Student: How does a binder cover an oily patch ringed by charged side chains? That is the problem at this site on the tRNA(fMet)-specific endonuclease VapC.

Target: MIYVLDTHVLIWYFIGSKRLKRKLREKIEEVRNAGGRLLVPTIVLAEALAIAEKGKVKFDFQDMYQLIKNESEFEIISFSPEILEEVLHTQIPEIHDRIIVATAKFYKAWILTKDKIIRESGEVEKL

Starting minibinder: MKSLSERIRELFREFAEDFEPTEDDVEVIKLALEVGAKTFEEAYRVLKEYFKERGVEDNLARYLILLGVFKELLKQQ

The predicted pose of the binder on its target:
Amino acid sequence: MIYVLDTHVLIWYFIGSKRLKRKLREKIEEVRNAGGRLLVPTIVLAEALAIAEKGKVKFDFQDMYQLIKNESEFEIISFSPEILEEVLHTQIPEIHDRIIVATAKFYKAWILTKDKIIRESGEVEKL
Amino acid sequence: MKSLSERIRELFREFAEDFEPTEDDVEVIKLALEVGAKTFEEAYRVLKEYFKERGVEDNLARYLILLGVFKELLKQQ
């Protein structure tokens, strides 16, 4: 059970937002309870930091980051040259989403996202 | 003059949009202050142990809110 979180799913999960659909929240909890793997790409963390610094969504990025580091089911995934090779073969228009999808493809993971472009791309398994 | 409990509830609502504070939220912050927690690790341990002892499943969103409340109260000491 390997799942990649996109930026909005990560933030909504950690702030308890109703914007996170119940089935996505329940899947995250199911993975955590079963000792599965929740992958957090570093590009997702960078985007979350930018969102926190702009102040439109109120949360403490450093505390969220420390929670992620303290929970074993979360794995922080660097943007590596190997993932970049996968990006070259991933057809998603926006580069940040493309890196996220490529990370999921590299790990043979499902993606947790509400983004219609990602979901309709056929590039990766989705929930 | 607001009680500590009222201050905790107010701060909780400032950090949480879709959550209401419970009595457990108030009591766990009080406990963290009473045991002298100072760091993220110390506070987080108090939170996890408190809710685990009461059979409450981990709620990382609640923990993020409570950590914010705790840190704000420490600034006020």
């Amino acid at each position: 059970m390997i799942y990649v979180l996109d930026t909005h799913v990560l933030i909504w999960y950690f702030i308890g937002s109703k914007r996170l659909k119940r089935k996505l929240r329940e899947k995250i909890e199911e993975v955590r309870n079963a000792g599965g793997r929740l992958l957090v790409p570093t590009i997702v963390l960078a985007e979350a930091l930018a969102i926190a610094e702009k102040g439109k969504v109120k949360f403490d990025f450093q505390d969220m980051y420390q929670l992620i580091k303290n929970e074993s089911e979360f794995e922080i995934i660097s943007f590596s040259p190997e993932i970049l090779e996968e990006v070259l073969h991933t057809q998603i228009p926006e580069i940040h989403d493309r890196i996220i999808v490529a990370t999921a493809k590299f790990y043979k993971a499902w993606i947790l996202t509400k983004d219609k472009i990602i979901r309709e791309s056929g590039e990766v398994e989705k929930l | 003059m607001k009680s500590l409990s009222e201050r905790i509830r107010e701060l909780f609502r400032e950090f949480a949009e879709d959550f209401e504070p419970t009595e457990d939220d108030v009591e766990v912050i009080k406990l963290a202050l009473e045991v002298g927690a100072k760091t993220f690790e110390e506070a987080y341990r108090v939170l996890k142990e408190y809710f685990k002892e009461r059979g409450v499943e981990d709620n990382l969103a609640r923990y993020l809110i409570l950590l914010g409340v705790f840190k704000e109260l420490l600034k006020q000491q």

Tutor: It needs nonpolar side chains for target residues such as Phe14, Met64 and Leu67, and polar partners for the target's Arg32, Asp60, Asp63 and Glu71. Every binding verdict here comes from evaluating interfaces in predicted structures, so neither structures nor outcomes are measured. Each trial edits the best design so far, called the reference.

Student: The first trial makes F12Y and L67Q. Binder Phe12 has no steady contact, while binder Leu67, in helix 4, rests against the target's own Leu67.

Tutor: The pair is predicted to diminish binding, so the reference stays. Tyr12 gains no partner, and Gln67 only grazes target Asp63. Losing the leucine contact may matter, but neither replacement is isolated.

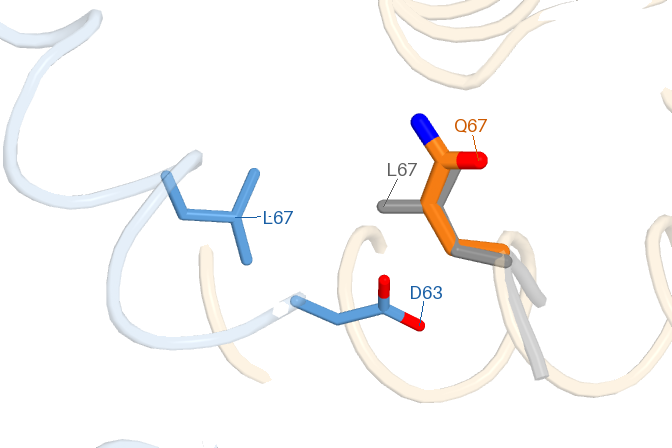
L67Q near target Asp63 and Leu67, with the old side chain gray, the new one orange and target residues blue. The close-ups each come from a single predicted structure, whose polar contacts are dashed; a bond that most other predictions lack is treated as absent in the text.

Student: What about K48R, D58H and K71R? The old residues all form salt bridges: Lys48 with target Glu71, Asp58 with target Arg32, and Lys71 with target Asp60 and Asp63.

Tutor: This variant is predicted to bind more weakly. Binder Arg71 keeps its bridges, but Arg48 loses its partner, and His58 meets target Arg32 through hydrogen bonds and packing. Poorer charge pairing is a plausible cause.

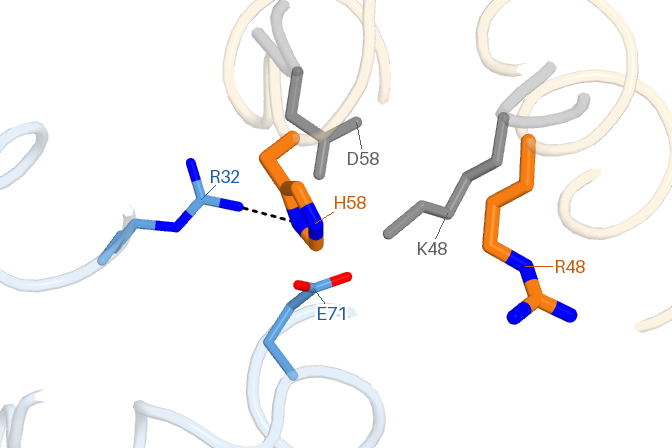
D58H and K48R with target Arg32 and Glu71.

Student: R9K and K75A change positions in helices 1 and 4 that have no regular contact with VapC.

Tutor: They are predicted to be harmless, with no gain either, and are not kept. Neither new residue engages the target, which probably explains it.

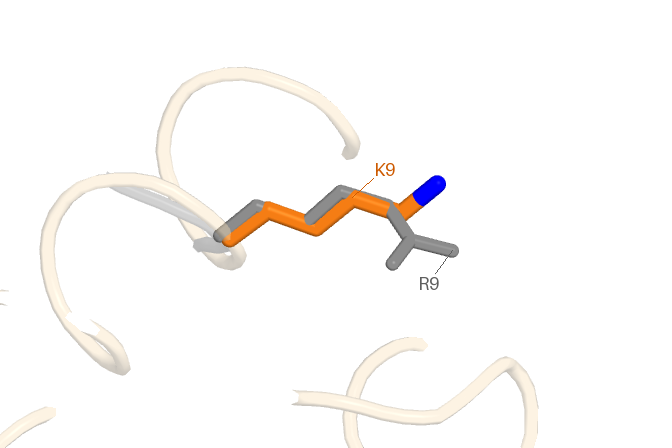
R9K, with no target residue close enough to draw.

Student: And A43L? Binder Ala43, in helix 3, also lacks a target partner.

Tutor: A43L is predicted to boost binding and enters the reference. Leu43 makes no steady target contact itself, but binder Tyr44 adds a hydrogen bond to the backbone of target Asn70, and binder Tyr63 meets target Leu67, while binder Phe40 leaves target Asp63. The larger side chain may adjust how the binder's helices sit.

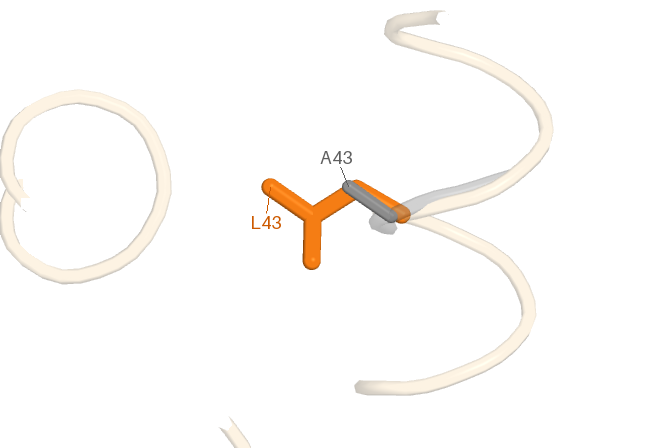
A43L, with no target residue within drawing range.

Student: Next come D18E and A61L. Binder Asp18 hydrogen-bonds to the backbone of target Lys18, and Ala61 in helix 4 skims target Tyr13 through Gly16.

Tutor: Together they are predicted to be very harmful, and the binder cannot be placed reliably. Leucine may be too bulky where alanine approaches the target so closely, though the longer acid could also disturb the loop's hydrogen bond.

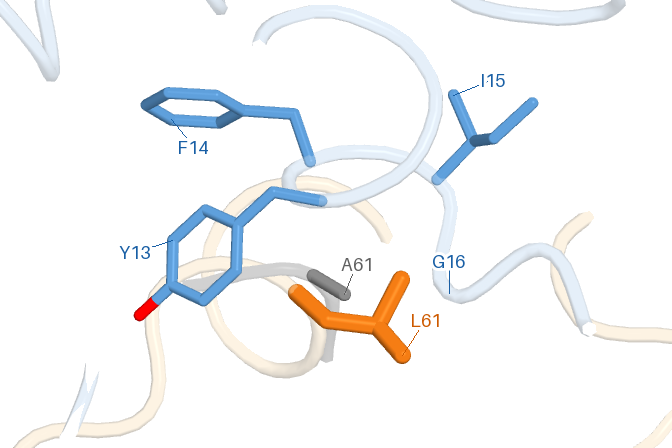
A61L beside target Tyr13, Phe14, Ile15 and Gly16.

Student: How do Y44E, A61V and Y63E fare? Both tyrosines lie against target Leu67, Tyr44 also hydrogen-bonds to target Asn70 and Glu71, and Ala61 has those light contacts.

Tutor: They are predicted to diminish binding greatly. Val61 settles against target Phe14 and Gly16, but Glu44 retains only a hydrogen bond to target Asn70, and Glu63 hardly reaches target Leu67. Binder Lys48 loses its salt bridge too. Trading aromatic cover for negative charges near an acidic rim probably hurts, though the valine may contribute.

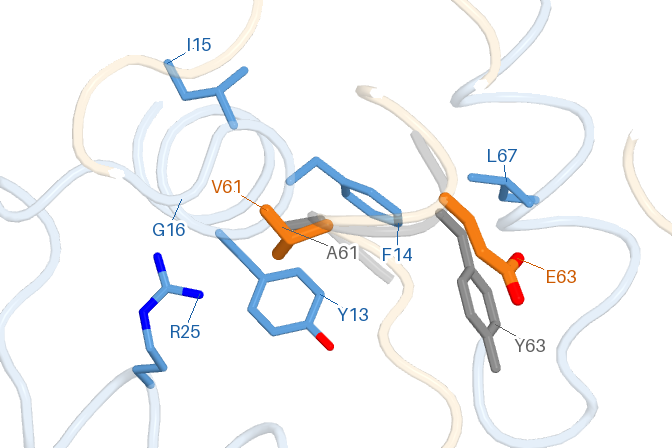
A61V and Y63E with target Phe14, Gly16 and Leu67.

Student: Consider E17Q, F19Y and L60H. In the binder's loop, Glu17 pairs with target Ser17 and Arg19, and Phe19 touches target Gly16. Leu60, in helix 4, nestles among target Tyr13, Phe14, Arg32, Glu71 and Phe74.

Tutor: The result is predicted to bind far more weakly. His60 hydrogen-bonds to target Tyr13 but loses target Phe74, and binder residues 17 to 19 let go of their partners. Both the detached loop and a polar ring in a largely aromatic pocket could be responsible.

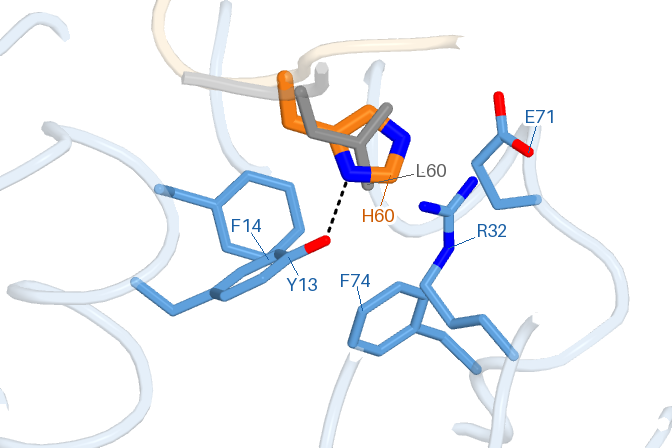
L60H among target Tyr13, Phe14, Arg32, Glu71 and Phe74.

Student: What does L64Q do alone? Leu64, in helix 4, contacts target Phe14, Asp63, Met64 and Leu67.

Tutor: It is predicted to diminish binding sharply. Gln64 hydrogen-bonds to the backbone of target Asp60 and Met64, but gives up target Phe14 and Leu67. Burying an amide costs its bonds to water, so the new bonds probably cannot repay the lost hydrophobic contact.

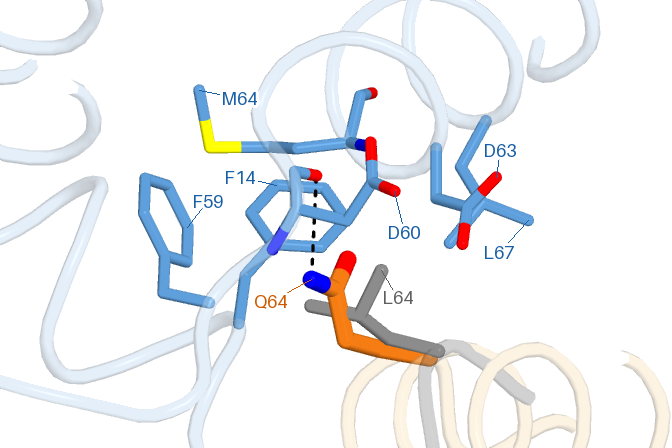
L64Q with target Phe14, Asp60, Met64 and Leu67.

Student: And L60F, where the leucine sits in the pocket lined by target Tyr13, Phe14 and Phe74?

Tutor: That replacement is predicted to be harmful. Phe60 keeps the pocket contacts and adds target Leu67, yet binder Asp18 and Phe19 lose their hold. The larger ring may shift the binder, gaining contact locally at the loop's expense.

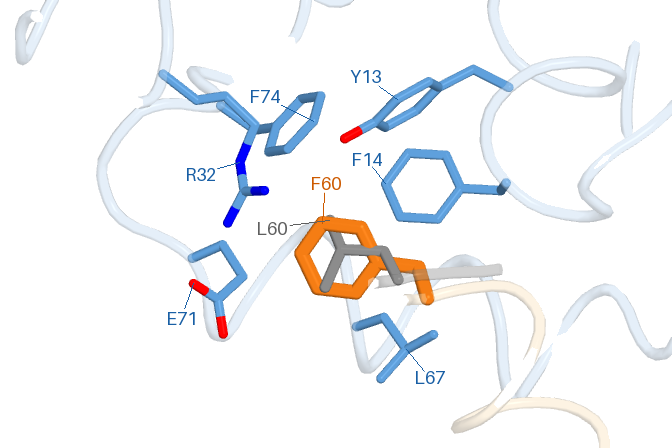
L60F among target Tyr13, Phe14, Leu67 and Phe74.

Student: Now take K48M, L64E and L67M. Binder Lys48 bridges to target Glu71, Leu64 covers the oily patch, and binder Leu67 touches target Asp63 and Leu67.

Tutor: This combination is predicted to bind much more weakly, with no dependable bound arrangement. Given the glutamine result, I suspect Glu64, which would put a charge on nonpolar surface near the target's aspartates. Removing the lysine may add to the cost.

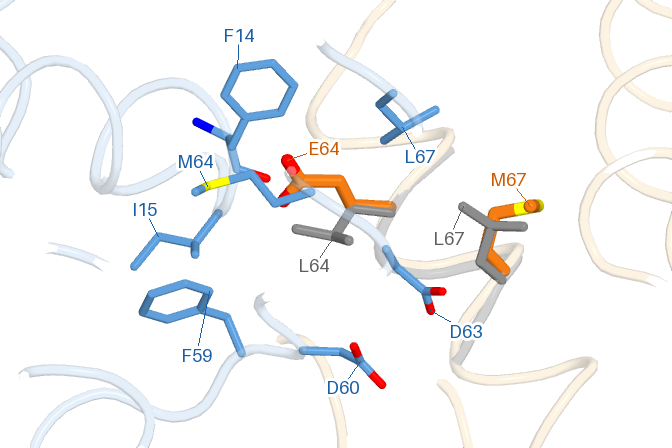
L64E and L67M laid onto the earlier design's pose, near target Phe14, Asp63, Met64 and Leu67.

Student: What of F19M and E53K? Binder Phe19 leans on target Gly16, and Glu53 in helix 3 has no steady partner.

Tutor: The variant is predicted to bind more tightly and becomes the reference. Met19 only brushes target Gly16, and Lys53 makes no lasting contact, so the contacts do not explain the gain.

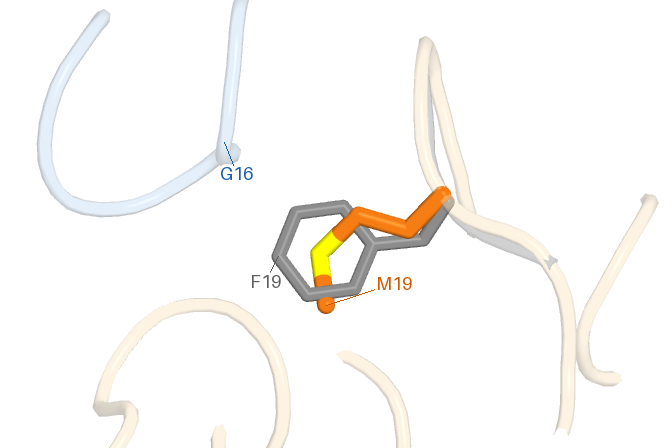
F19M beside target Gly16.

Student: Then come I8V, F15Y and L67Q. Ile8 and Phe15, in helix 1, have no steady target contact in this reference, and binder Leu67 lies against target Asp63 and Leu67.

Tutor: These are predicted to be helpful, and all are carried forward. Val8 and Tyr15 gain no partners and Gln67 just grazes target Asp63, but binder Phe40 regains that aspartate and binder Glu41 hydrogen-bonds to target Asn70. Helix 3 may sit better. L67Q also appeared in a losing pair, so its own effect remains unclear.

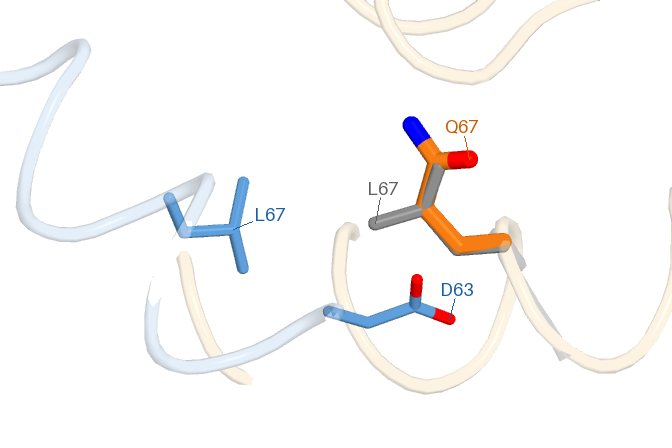
L67Q with target Asp63 and Leu67.

Student: How about F40L and E57Q? Phe40, in helix 3, covers target Asp63, Gln66 and Leu67, while the binder's loop residue Glu57 hydrogen-bonds to target Asn33.

Tutor: They are predicted to be strongly harmful. Gln57 preserves the hydrogen bond, whereas Leu40 scarcely reaches target Asp63. That points to the lost ring, whose broad face probably spans this target helix better than leucine can.

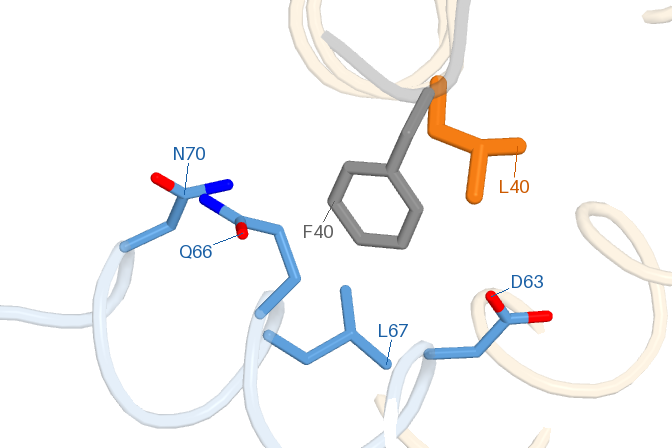
F40L near target Asp63, Gln66, Leu67 and Asn70.

Student: M19L changes the binder's loop methionine, which lightly touches target Gly16.

Tutor: It is predicted to leave binding about the same, so the reference keeps Met19. Leucine makes the same glancing contact, suggesting that little depends on which of the two sits there.

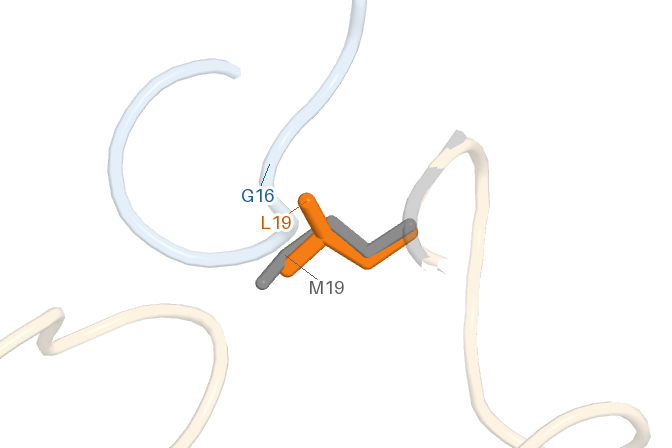
M19L beside target Gly16.

Student: What happens with P21Y, F40L and R45K? Binder Pro21 and Arg45 lack steady contacts, and Phe40 lies across target Asp63, Gln66 and Leu67.

Tutor: The set is predicted to diminish binding severely, and no trustworthy placement emerges. F40L is again a suspect, although removing a proline could also loosen the binder's loop.

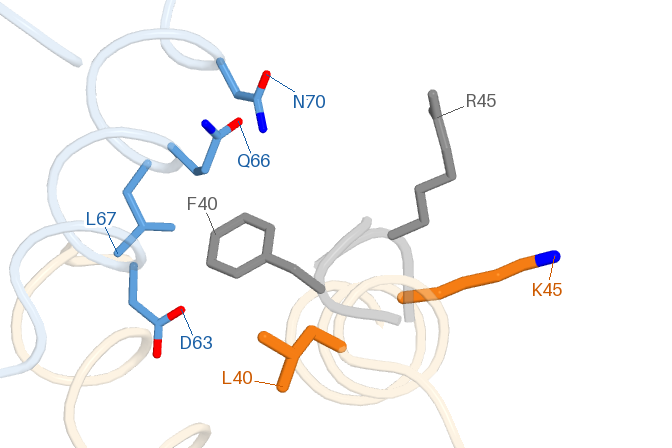
F40L and R45K with target Asp63, Gln66, Leu67 and Asn70.

Student: And D18N with L60W? Binder Asp18 holds the backbone of target Lys18, and Leu60 occupies the target's aromatic pocket.

Tutor: This design is predicted to bind more weakly. Trp60 reaches further, to target Ile28, Leu38 and Glu73. Asn18 loses the hydrogen bond to target Lys18 while its backbone bonds to target Gly16, and binder Tyr63 leaves target Leu67. As with phenylalanine, extra bulk may disturb the fit elsewhere, though D18N could share the blame.

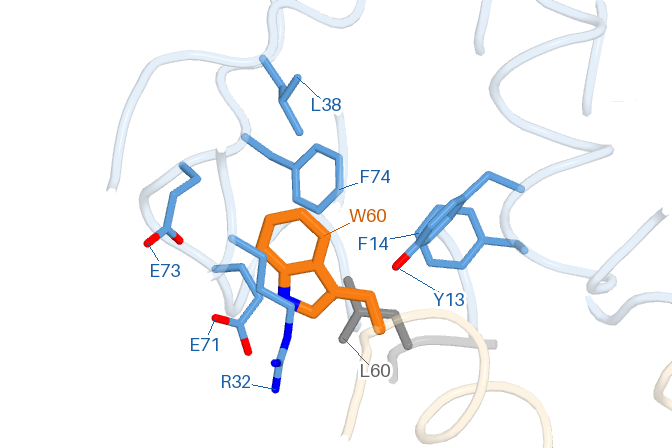
L60W among target Tyr13, Phe14, Leu38, Glu73 and Phe74.

Student: Suppose the replacements are E57P and L64F. Binder Glu57 bonds to target Asn33, and Leu64 sits on target Phe14, Asp63, Met64 and Leu67.

Tutor: The pair is predicted to be very harmful. Phe64 adds target Ile15, Phe59 and Asp60, but Pro57 loses the hydrogen bond and binder Tyr63 comes off target Leu67. The ring may crowd the interface, or proline may distort the loop.

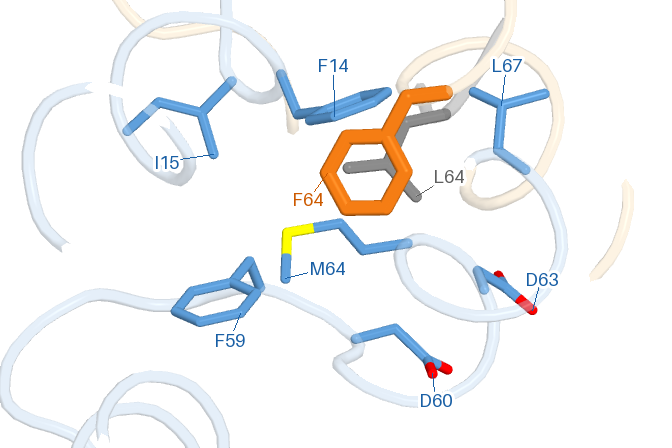
L64F with target Phe14, Ile15, Phe59, Met64 and Leu67.

Student: What about E57S, A61L and Q67H? Binder Glu57 bonds to target Asn33, Ala61 skims target Tyr13 through Gly16, and Gln67 grazes target Asp63.

Tutor: This variant is predicted to bind far more weakly, and its position on the target is uncertain. Both trials containing A61L end this way, which suggests crowding there, though neither isolates it.

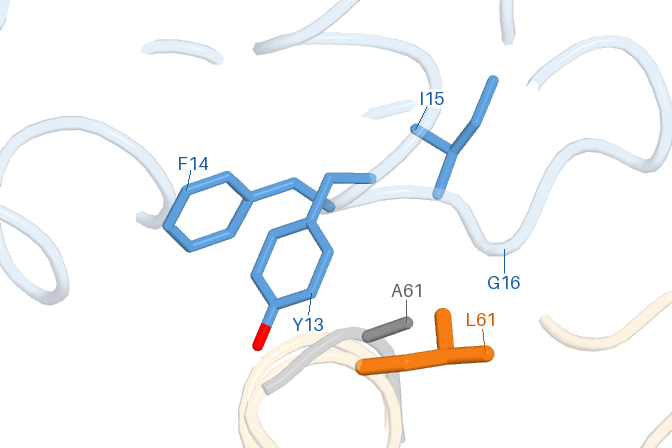
A61L near target Tyr13, Phe14, Ile15 and Gly16.

Student: Which design comes out best overall?

Tutor: The reference carrying I8V, F15Y, F19M, A43L, E53K and L67Q. It is predicted to bind far more tightly than the start, with a confidently modelled interface.

Final sequence: MKSLSERVRELFREYAEDMEPTEDDVEVIKLALEVGAKTFEELYRVLKEYFKKRGVEDNLARYLILQGVFKELLKQQ

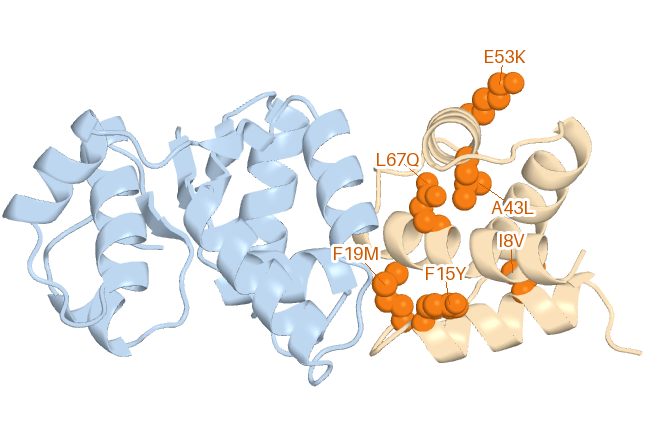
The whole final complex, with the target pale blue, the binder pale orange and side chains that differ from the start as orange spheres.

Student: So what does this target want from a binder?

Tutor: The predictions favor medium-sized nonpolar side chains at the centre: binder Leu60 among target Tyr13, Phe14 and Phe74, and binder Leu64 over target Phe14, Met64 and Leu67, with a small Ala61 alongside. Around them, they favor the binder's aromatic Phe40, Tyr44 and Tyr63 covering target Leu67.

At the rim, they favor matched charges: binder Lys48 with target Glu71, binder Asp58 with target Arg32, and binder Lys71 with target Asp60 and Asp63. Binder Asp18, Glu41 and Glu57 add hydrogen bonds to target Lys18, Asn70 and Asn33, respectively.

They disfavor polar or larger residues at binder positions 60 and 64, even when contacts multiply. Combined replacements also argue against bulk at 61, leucine at 40 and acids at 44 and 63. The predicted gains come from changes at the edge of the interface or away from it, with the central residues left intact.